# A nanobody on an acetyltransferase-like domain

The target is GCN5-related N-acetyltransferase 5-like domain-containing protein, from Bacillota.

Target sequence: MLISYLFDNLKVEKIILDTNINNTRAQHVYEKLGFKKIATRINSFKNQLGVFQSSIDYELINNDFLI

Starting nanobody, numbered sequentially along the chain: QVQLVESGGGLAKPGGSLRLSCVATGTIFSIPLMGWYRQAPGKDRELVAEITDGGRTNYADSVKGRFTISRDDAKNAVYLQMSDLKSEDTAVYYCNIADRIPLPDGSMYLFYWGQGTRVTVSS

Backbone model:
């Protein structure tokens, strides 16, 4: 999914992505794309087996994208 | 494409009431959070009220007891019932929603703003 399309065509002002703290590949990709880490949420949800999981929130704001 | 259409703003006298409405249209997966913000001339945009899909609400201290936020998920709408209006409530009011799109290992939240509806409280 193209970030510029979301910002330019769909009037999205801000994107927040969350991912599991264990998914380091996704975290690396988001940081390379310019997202900023804004929160870590320890034991914030349960998976399908009822096991607590932790997530990281990333943010990208449209005004940093428009020229 | 998601569009937010606000309505219900206008001119009110001190002590009066207004009800703001915002309807989200377009391709929407789910809306975990809806809210109202306002911006008075020369001031930063500030949160007025927000409501989650579970019905949990949060209000700015300046409006507690006077304003009530509600939502209608069948219409993808959020409302702000404004009572006991004061001159300091004069502002442009903006609807804000988050559309949550599930991903294989998390979620993507897309935040949208309406164009705003003006509220003026004066004698």
């Amino acid at each position: 999914m193209l970030i510029s399309y979301l910002f330019d065509n769909l009037k999205v002002e801000k994107i927040i992505l969350d991912t599991n703290i264990n998914n380091t590949r996704a975290q690396h990709v988001y940081e390379k794309l310019g997202f900023k880490k804004i929160a870590t949420r320890i034991n914030s949800f349960k998976n399908q087996l009822g096991v607590f999981q932790s997530s990281i929130d990333y943010e990208l704001i449209n005004n940093d994208f428009l020229i | 494409q998601v569009q937010l259409v606000e309505s219900g703003g206008g001119l009110a006298k001190p002590g009066g009431s207004l009800r703001l409405s915002c309807v989200a249209t377009g391709t929407i997966f789910s809306i975990p959070l809806m809210g109202w913000y306002r911006q008075a001339p020369g001031k930063d945009r500030e949160l007025v009220a927000e409501i989650t899909d579970g019905g949990r609400t949060n209000y700015a201290d300046s409006v507690k007891g006077r304003f009530t936020i509600s939502r209608d998920d069948a219409k993808n709408a959020v409302y702000l019932q404004m009572s006991d209006l004061k001159s300091e409530d004069t502002a442009v009011y903006y609807c804000n929603i988050a559309d949550r799109i599930p991903l294989p290992d998390g979620s993507m939240y897309l935040f949208y703003w309406g164009q705003g509806t003006r509220v003026t409280v004066s004698s």

All structures and binding outcomes here were computed by a model, not measured in a laboratory.

## The CDR3 edge

Trial 1 tested L103V + G106N + F111L on the starting design. Once these replacements were introduced, the interaction between this binder and the target was predicted to weaken greatly, so the starting design stayed the current lead. In it, the binder's Phe111 paired backbone to backbone with target Glu13 and Lys14 and rested its ring on Lys14 and Ile16. Leu103 and Gly106 made only slight contacts. The variant had no reliable predicted placement, so its contacts cannot be read. Leucine's smaller, non-aromatic side chain may have covered the target less well, but the three replacements cannot be separated.

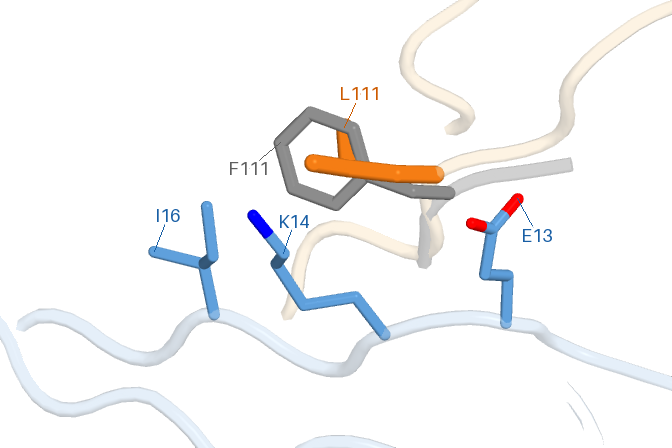
Close-up of F111L near target Glu13, Lys14 and Ile16, with the old side chain gray, the new one orange and target residues blue. The close-ups each come from a single predicted structure, whose polar contacts are dashed; the text goes by what most predictions agree on, which may be fewer bonds.

## CDR1 and CDR2

Trial 2 tested F29H + R56T + N58K. According to the prediction, they made the binder no better or worse at holding the target, and the lead was unchanged. Position 29 sits in CDR1, and 56 and 58 in CDR2. None had a steady target contact before or after, which probably explains why even changes of charge mattered so little.

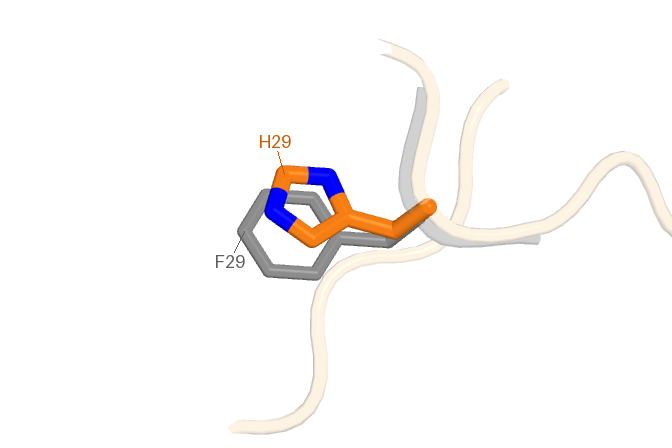
Close-up of F29H, where no target residue is close enough to be drawn.

## The middle of CDR3

Trial 3 tested S107R + M108R. Following these replacements, this binder was predicted to bind the target far less tightly, and the lead stayed. Ser107 had paired through its backbone with target Asp18, while Met108 had lain against Ile15 and Leu17. The new pose was too uncertain to interpret. One likely problem is that arginine at 108 set a charge against a greasy patch.

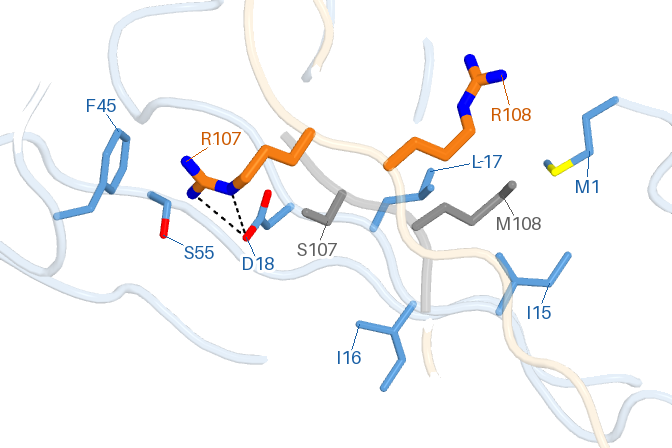
Close-up of S107R and M108R, with target Ile15, Leu17 and Asp18 among the residues drawn.

Trial 4 tested D105Q + M108S + L110T. Once they were introduced, the interaction was predicted to weaken greatly, and the lead stayed. Asp105 had hydrogen-bonded to target Thr19 and Asn23, and Leu110 had nestled against Leu6, Val12 and Ile15. No trustworthy pose replaced these contacts. Serine and threonine are smaller and more polar than the residues they replaced, so they probably suited the greasy surface less.

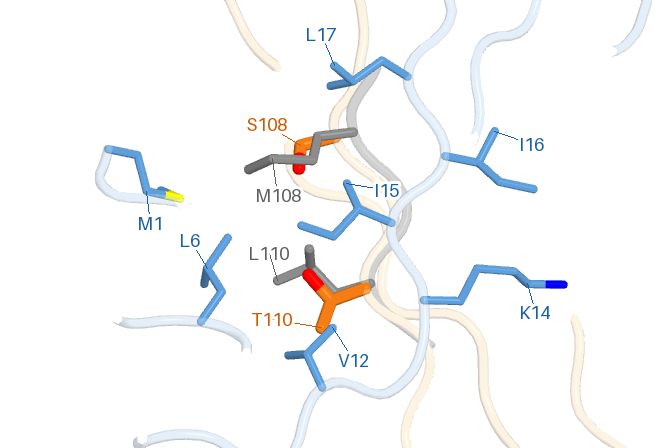
Close-up of M108S and L110T laid onto the earlier design's pose, with target Leu6, Val12, Ile15 and Leu17 among the residues drawn.

Trial 5 tested L110H + F111W. According to the prediction, the pair made the binder much worse at holding the target, so the lead stayed. Again the model could not settle on a placement. Histidine is more polar than leucine and probably fitted poorly beside Leu6, Val12 and Ile15. Tryptophan kept an aromatic side chain at 111 but added bulk; its separate effect is unknown.

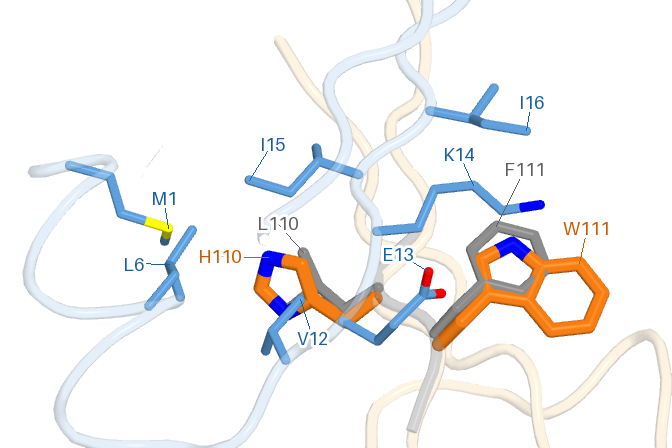
Close-up of L110H and F111W laid onto the earlier design's pose, with target Leu6, Val12, Lys14 and Ile16 among the residues drawn.

Trial 6 tested G106P + S107R + L110F. Following these replacements, this binder was predicted to bind the target less tightly, a plain loss rather than a large one, and the lead stayed. Gly106 had only brushed Asp18, whereas Ser107 and Leu110 had made the contacts already described. The pose was unreliable. Proline's rigid ring may have disturbed the loop, though nothing here isolates it.

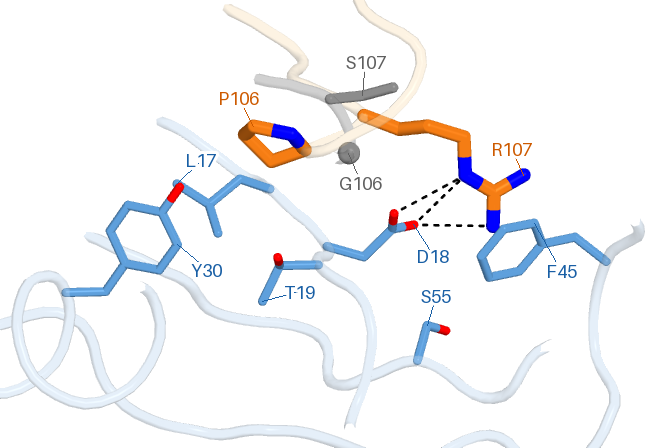
Close-up of G106P and S107R, with target Leu17, Asp18, Thr19 and Tyr30 among the residues drawn.

Trial 7 tested G106Y + L110I + F111Y. Once they were introduced, the interaction was predicted to weaken greatly, and the lead stayed. Isoleucine is as greasy as leucine, so polarity at 110 cannot be the reason. Tyrosine put a large side chain where glycine had none, which may have crowded the loop near Asp18. With no dependable pose, that remains a guess.

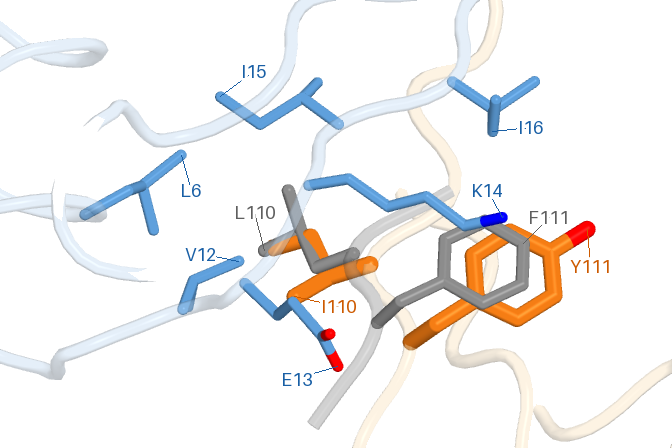
Close-up of L110I and F111Y, with target Leu6, Val12, Ile15 and Ile16 among the residues drawn.

## Positions 101, 109 and 110

Trial 8 tested I101W + L110W. According to the prediction, the pair made the binder better at holding the target, and this variant became the current lead. Trp110 kept contact with Leu6 and Val12 but lost Ile15; position 101 had no steady contact either way. Elsewhere, the binder's Arg100 formed a salt bridge with target Asp18, Asp105 gained backbone pairing with Asn20, and Ser107 gained a hydrogen bond to Asp18. In exchange, Asp105 lost a hydrogen bond to Thr19, and Phe111 lost its pairing with Glu13 and Lys14. The new attraction between opposite charges may have helped outweigh those losses.

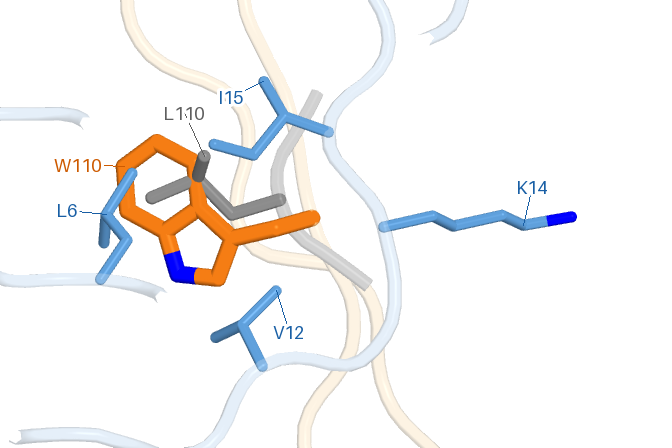
Close-up of L110W near target Leu6, Val12, Lys14 and Ile15.

Trial 9 tested D53E + Y109R + W110L on that lead. Following these replacements, this binder was predicted to bind the target more tightly, and it became the lead, with Trp101 retained. Arg109 kept Tyr109's backbone pairing and side-chain contact with Ile16, and added a salt bridge to target Asp57, despite lying near the like-charged Arg41. Leu110 regained Ile15, and Phe111 recovered its pairing with Glu13 and Lys14. Asp105 lost its pairing with Asn20, and Met108 lost contact with Leu2. Position 53, in CDR2, touched nothing steadily. The salt bridge is a plausible contributor, but Y109R was not tested alone.

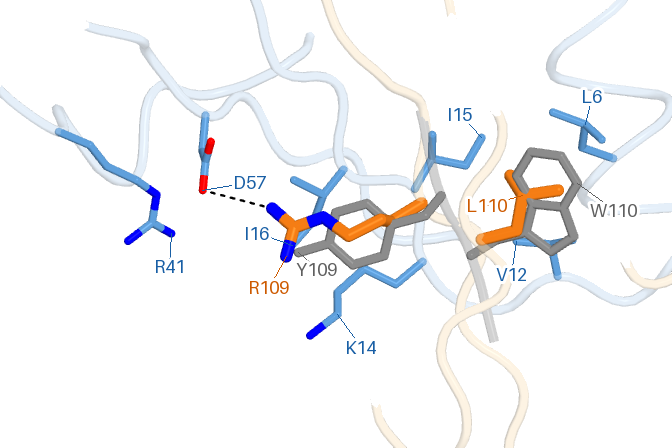
Close-up of Y109R and W110L, with target Ile15, Ile16, Arg41 and Asp57 among the residues drawn.

## Positions 105, 111 and 112

Trial 10 tested D105G + F111L. Once they were introduced, the interaction was predicted to weaken greatly, and the lead stayed. This time the contacts were readable. Asp105's hydrogen bonds to Thr19 and Asn23 disappeared, leaving Gly105 with slight touches. Leu111 kept the backbone pairing with Glu13 and Lys14 but lost contact with Ile16. Glycine has no side chain to replace aspartate's, and leucine is smaller than phenylalanine; either loss, or both, could have contributed.

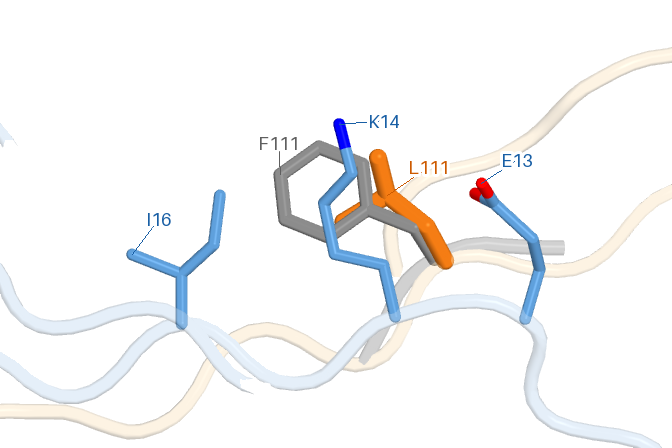
Close-up of F111L near target Glu13, Lys14 and Ile16.

Trial 11 tested G55R + Y112L. According to the prediction, the pair made the binder better at holding the target, and this variant became the lead. Leu112 rested on target Val12 just as Tyr112 had, while Arg55, in CDR2, found no steady partner. The unchanged Tyr94 gained contact with Ile67. That is a modest change, and the contacts do not fully explain the gain.

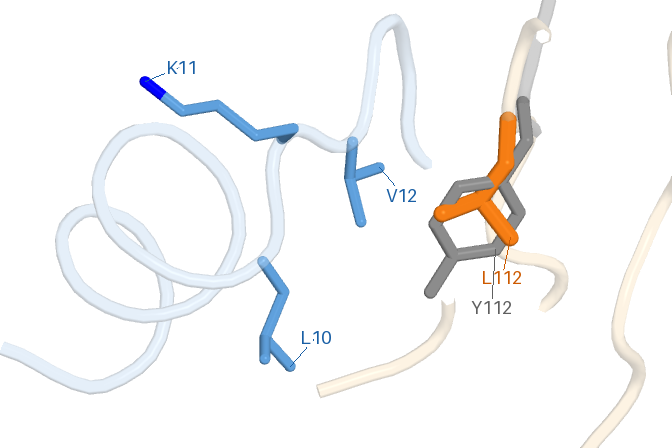
Close-up of Y112L near target Leu10, Lys11 and Val12.

Trial 12 tested F29S + D99N + L112Y. Following these replacements, this binder was predicted to bind the target more tightly, and it became the lead. Tyr112 returned and still covered Val12; positions 29 and 99 lacked steady contacts throughout. Asn96 gained a hydrogen bond to Glu13, and Phe111 now also touched Glu13. Against that, Tyr94 lost Ile67, Met108 lost Ile15, and Trp113 lost its hydrogen bond to Glu13. This mixed exchange does not clearly explain the improvement.

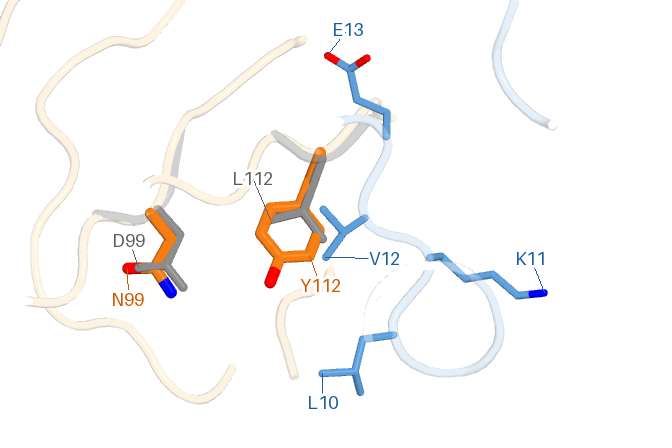
Close-up of D99N and L112Y near target Leu10, Lys11, Val12 and Glu13.

## The Asp18 contact and its flanks

Trial 13 tested N96S + S107L + Y112L. Once they were introduced, the interaction was predicted to weaken greatly, and the lead stayed. Ser107 had met Asp18 through both its backbone and its side chain, and Asn96 had hydrogen-bonded to Glu13. The variant's pose was unreliable. Leucine's side chain cannot hydrogen-bond, a likely handicap beside Asp18, although the replacements came together.

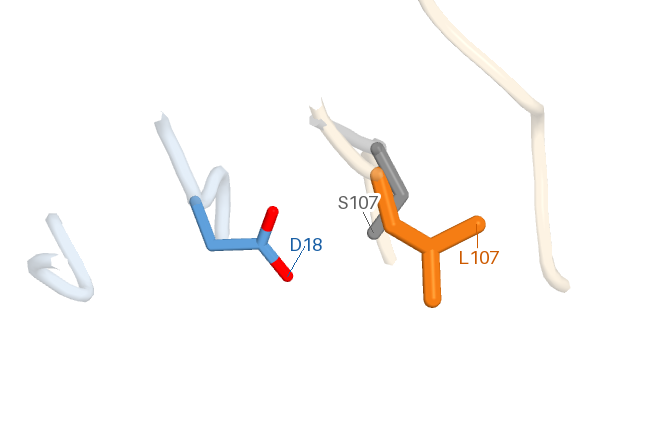
Close-up of S107L near target Asp18.

Trial 14 tested G106H + F111Y. According to the prediction, the pair made the binder much worse at holding the target, and the lead stayed. Gly106 had only grazed Asp18 and Thr19, while Phe111 had covered Glu13, Lys14 and Ile16. No dependable pose emerged. Histidine's added bulk at 106 may have been poorly accommodated, but tyrosine at 111 could equally have contributed.

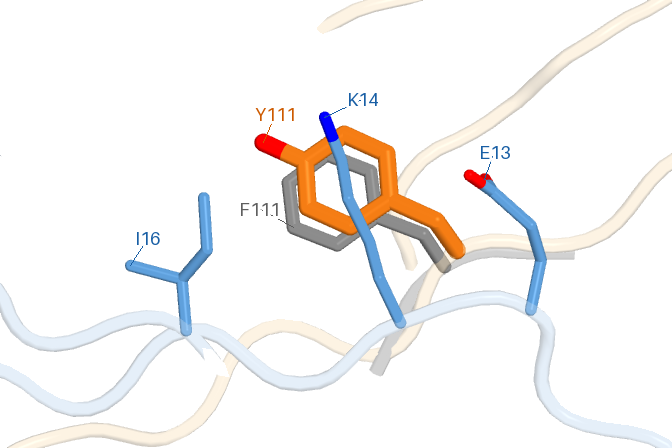
Close-up of F111Y near target Glu13, Lys14 and Ile16.

Trial 15 tested G106A + S107N. Following these replacements, this binder was predicted to bind the target far less tightly, and the lead stayed. Asn107 kept its backbone pairing and a hydrogen bond to Asp18 but lost a further backbone hydrogen bond. Ala106 made only slight contacts. Met108 regained Ile15 and Trp113 its bond to Glu13, while the hydrogen bonds from Asn96 to Glu13 and Asp105 to Asn23 vanished. Asparagine is larger than serine, which may have shifted the loop, yet the contacts hardly account for so large a loss.

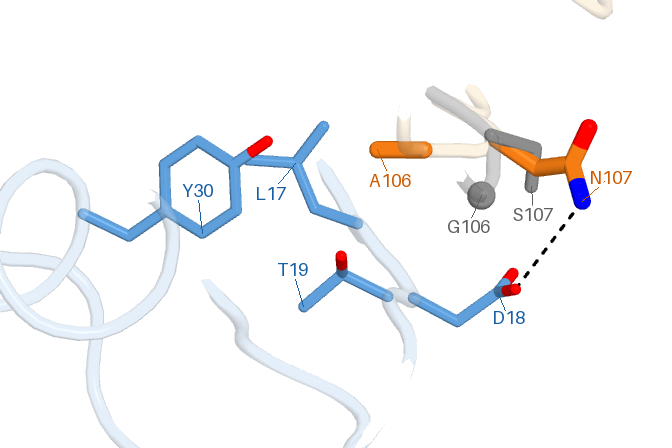
Close-up of G106A and S107N near target Leu17, Asp18, Thr19 and Tyr30.

Trial 16 tested M108L + F111Q + Y112L. Once they were introduced, the interaction was predicted to weaken greatly, and the lead stayed. Met108 had been resting on Leu17, and Tyr112 on Val12. The variant's placement could not be trusted. Glutamine is polar and lacks phenylalanine's ring, so it was probably a poor substitute against Ile16.

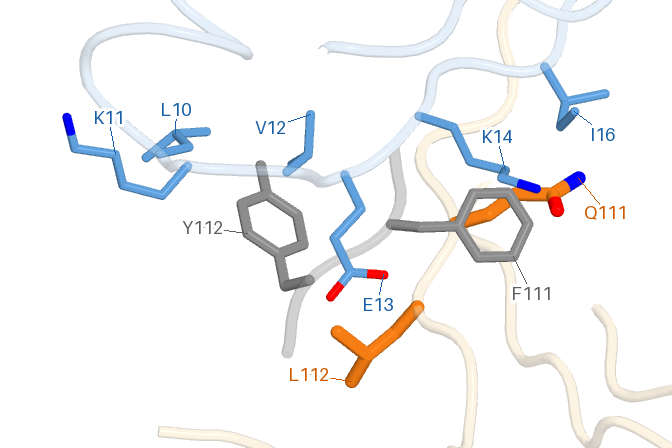
Close-up of F111Q and Y112L, with target Val12, Glu13, Lys14 and Ile16 among the residues drawn.

## The whole complex

The overall best was the variant from trial 12, predicted to bind far better than the starting design. It differed by F29S + D53E + G55R + D99N + I101W + Y109R.

Best design: QVQLVESGGGLAKPGGSLRLSCVATGTISSIPLMGWYRQAPGKDRELVAEITEGRRTNYADSVKGRFTISRDDAKNAVYLQMSDLKSEDTAVYYCNIANRWPLPDGSMRLFYWGQGTRVTVSS

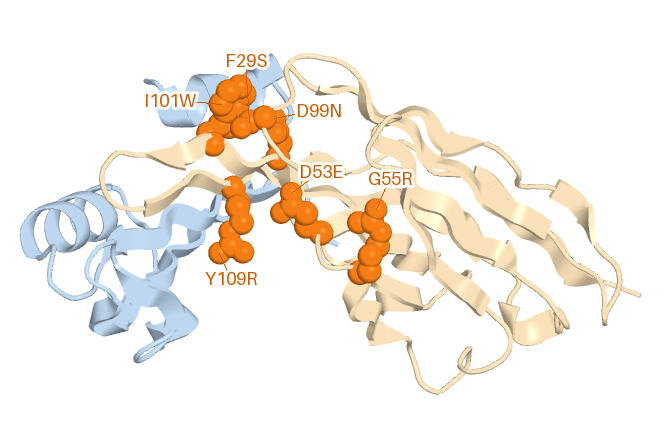
The whole complex, with the target pale blue, the binder pale orange and the side chains that differ from the start shown as orange spheres.

## What this target wants from a binder

The predictions favor a CDR3 that lies along target residues Glu13 to Thr19, pairing backbone to backbone and filling the greasy patches between. At 110, they favor a greasy side chain against Leu6, Val12 and Ile15. Leucine served best overall and tryptophan appeared in one improvement, but variants with phenylalanine or isoleucine lost, so greasiness alone was not enough. At 111, phenylalanine is the safest choice: every variant with leucine, tryptophan, tyrosine or glutamine there fell behind, always alongside other replacements.

Near Asp18, the predictions favor keeping Gly106 and the small, hydrogen-bonding Ser107, since every variant that changed either one lost. Asp105 is worth keeping for Thr19 and Asn23, and Met108 for its greasy contact, with the same doubt about combined replacements. Arginine at 109 can reach Asp57, though Arg41 lies close by. Position 112 accepted tyrosine or leucine over Val12 in improved designs.

Positions 29, 53, 55, 56, 58, 99 and 101 made no steady contacts and appear freer to vary, though some may act indirectly. What to avoid, on these predictions, is polar or charged side chains facing the greasy patches, bulk at 106, and several simultaneous changes to the central CDR3 residues.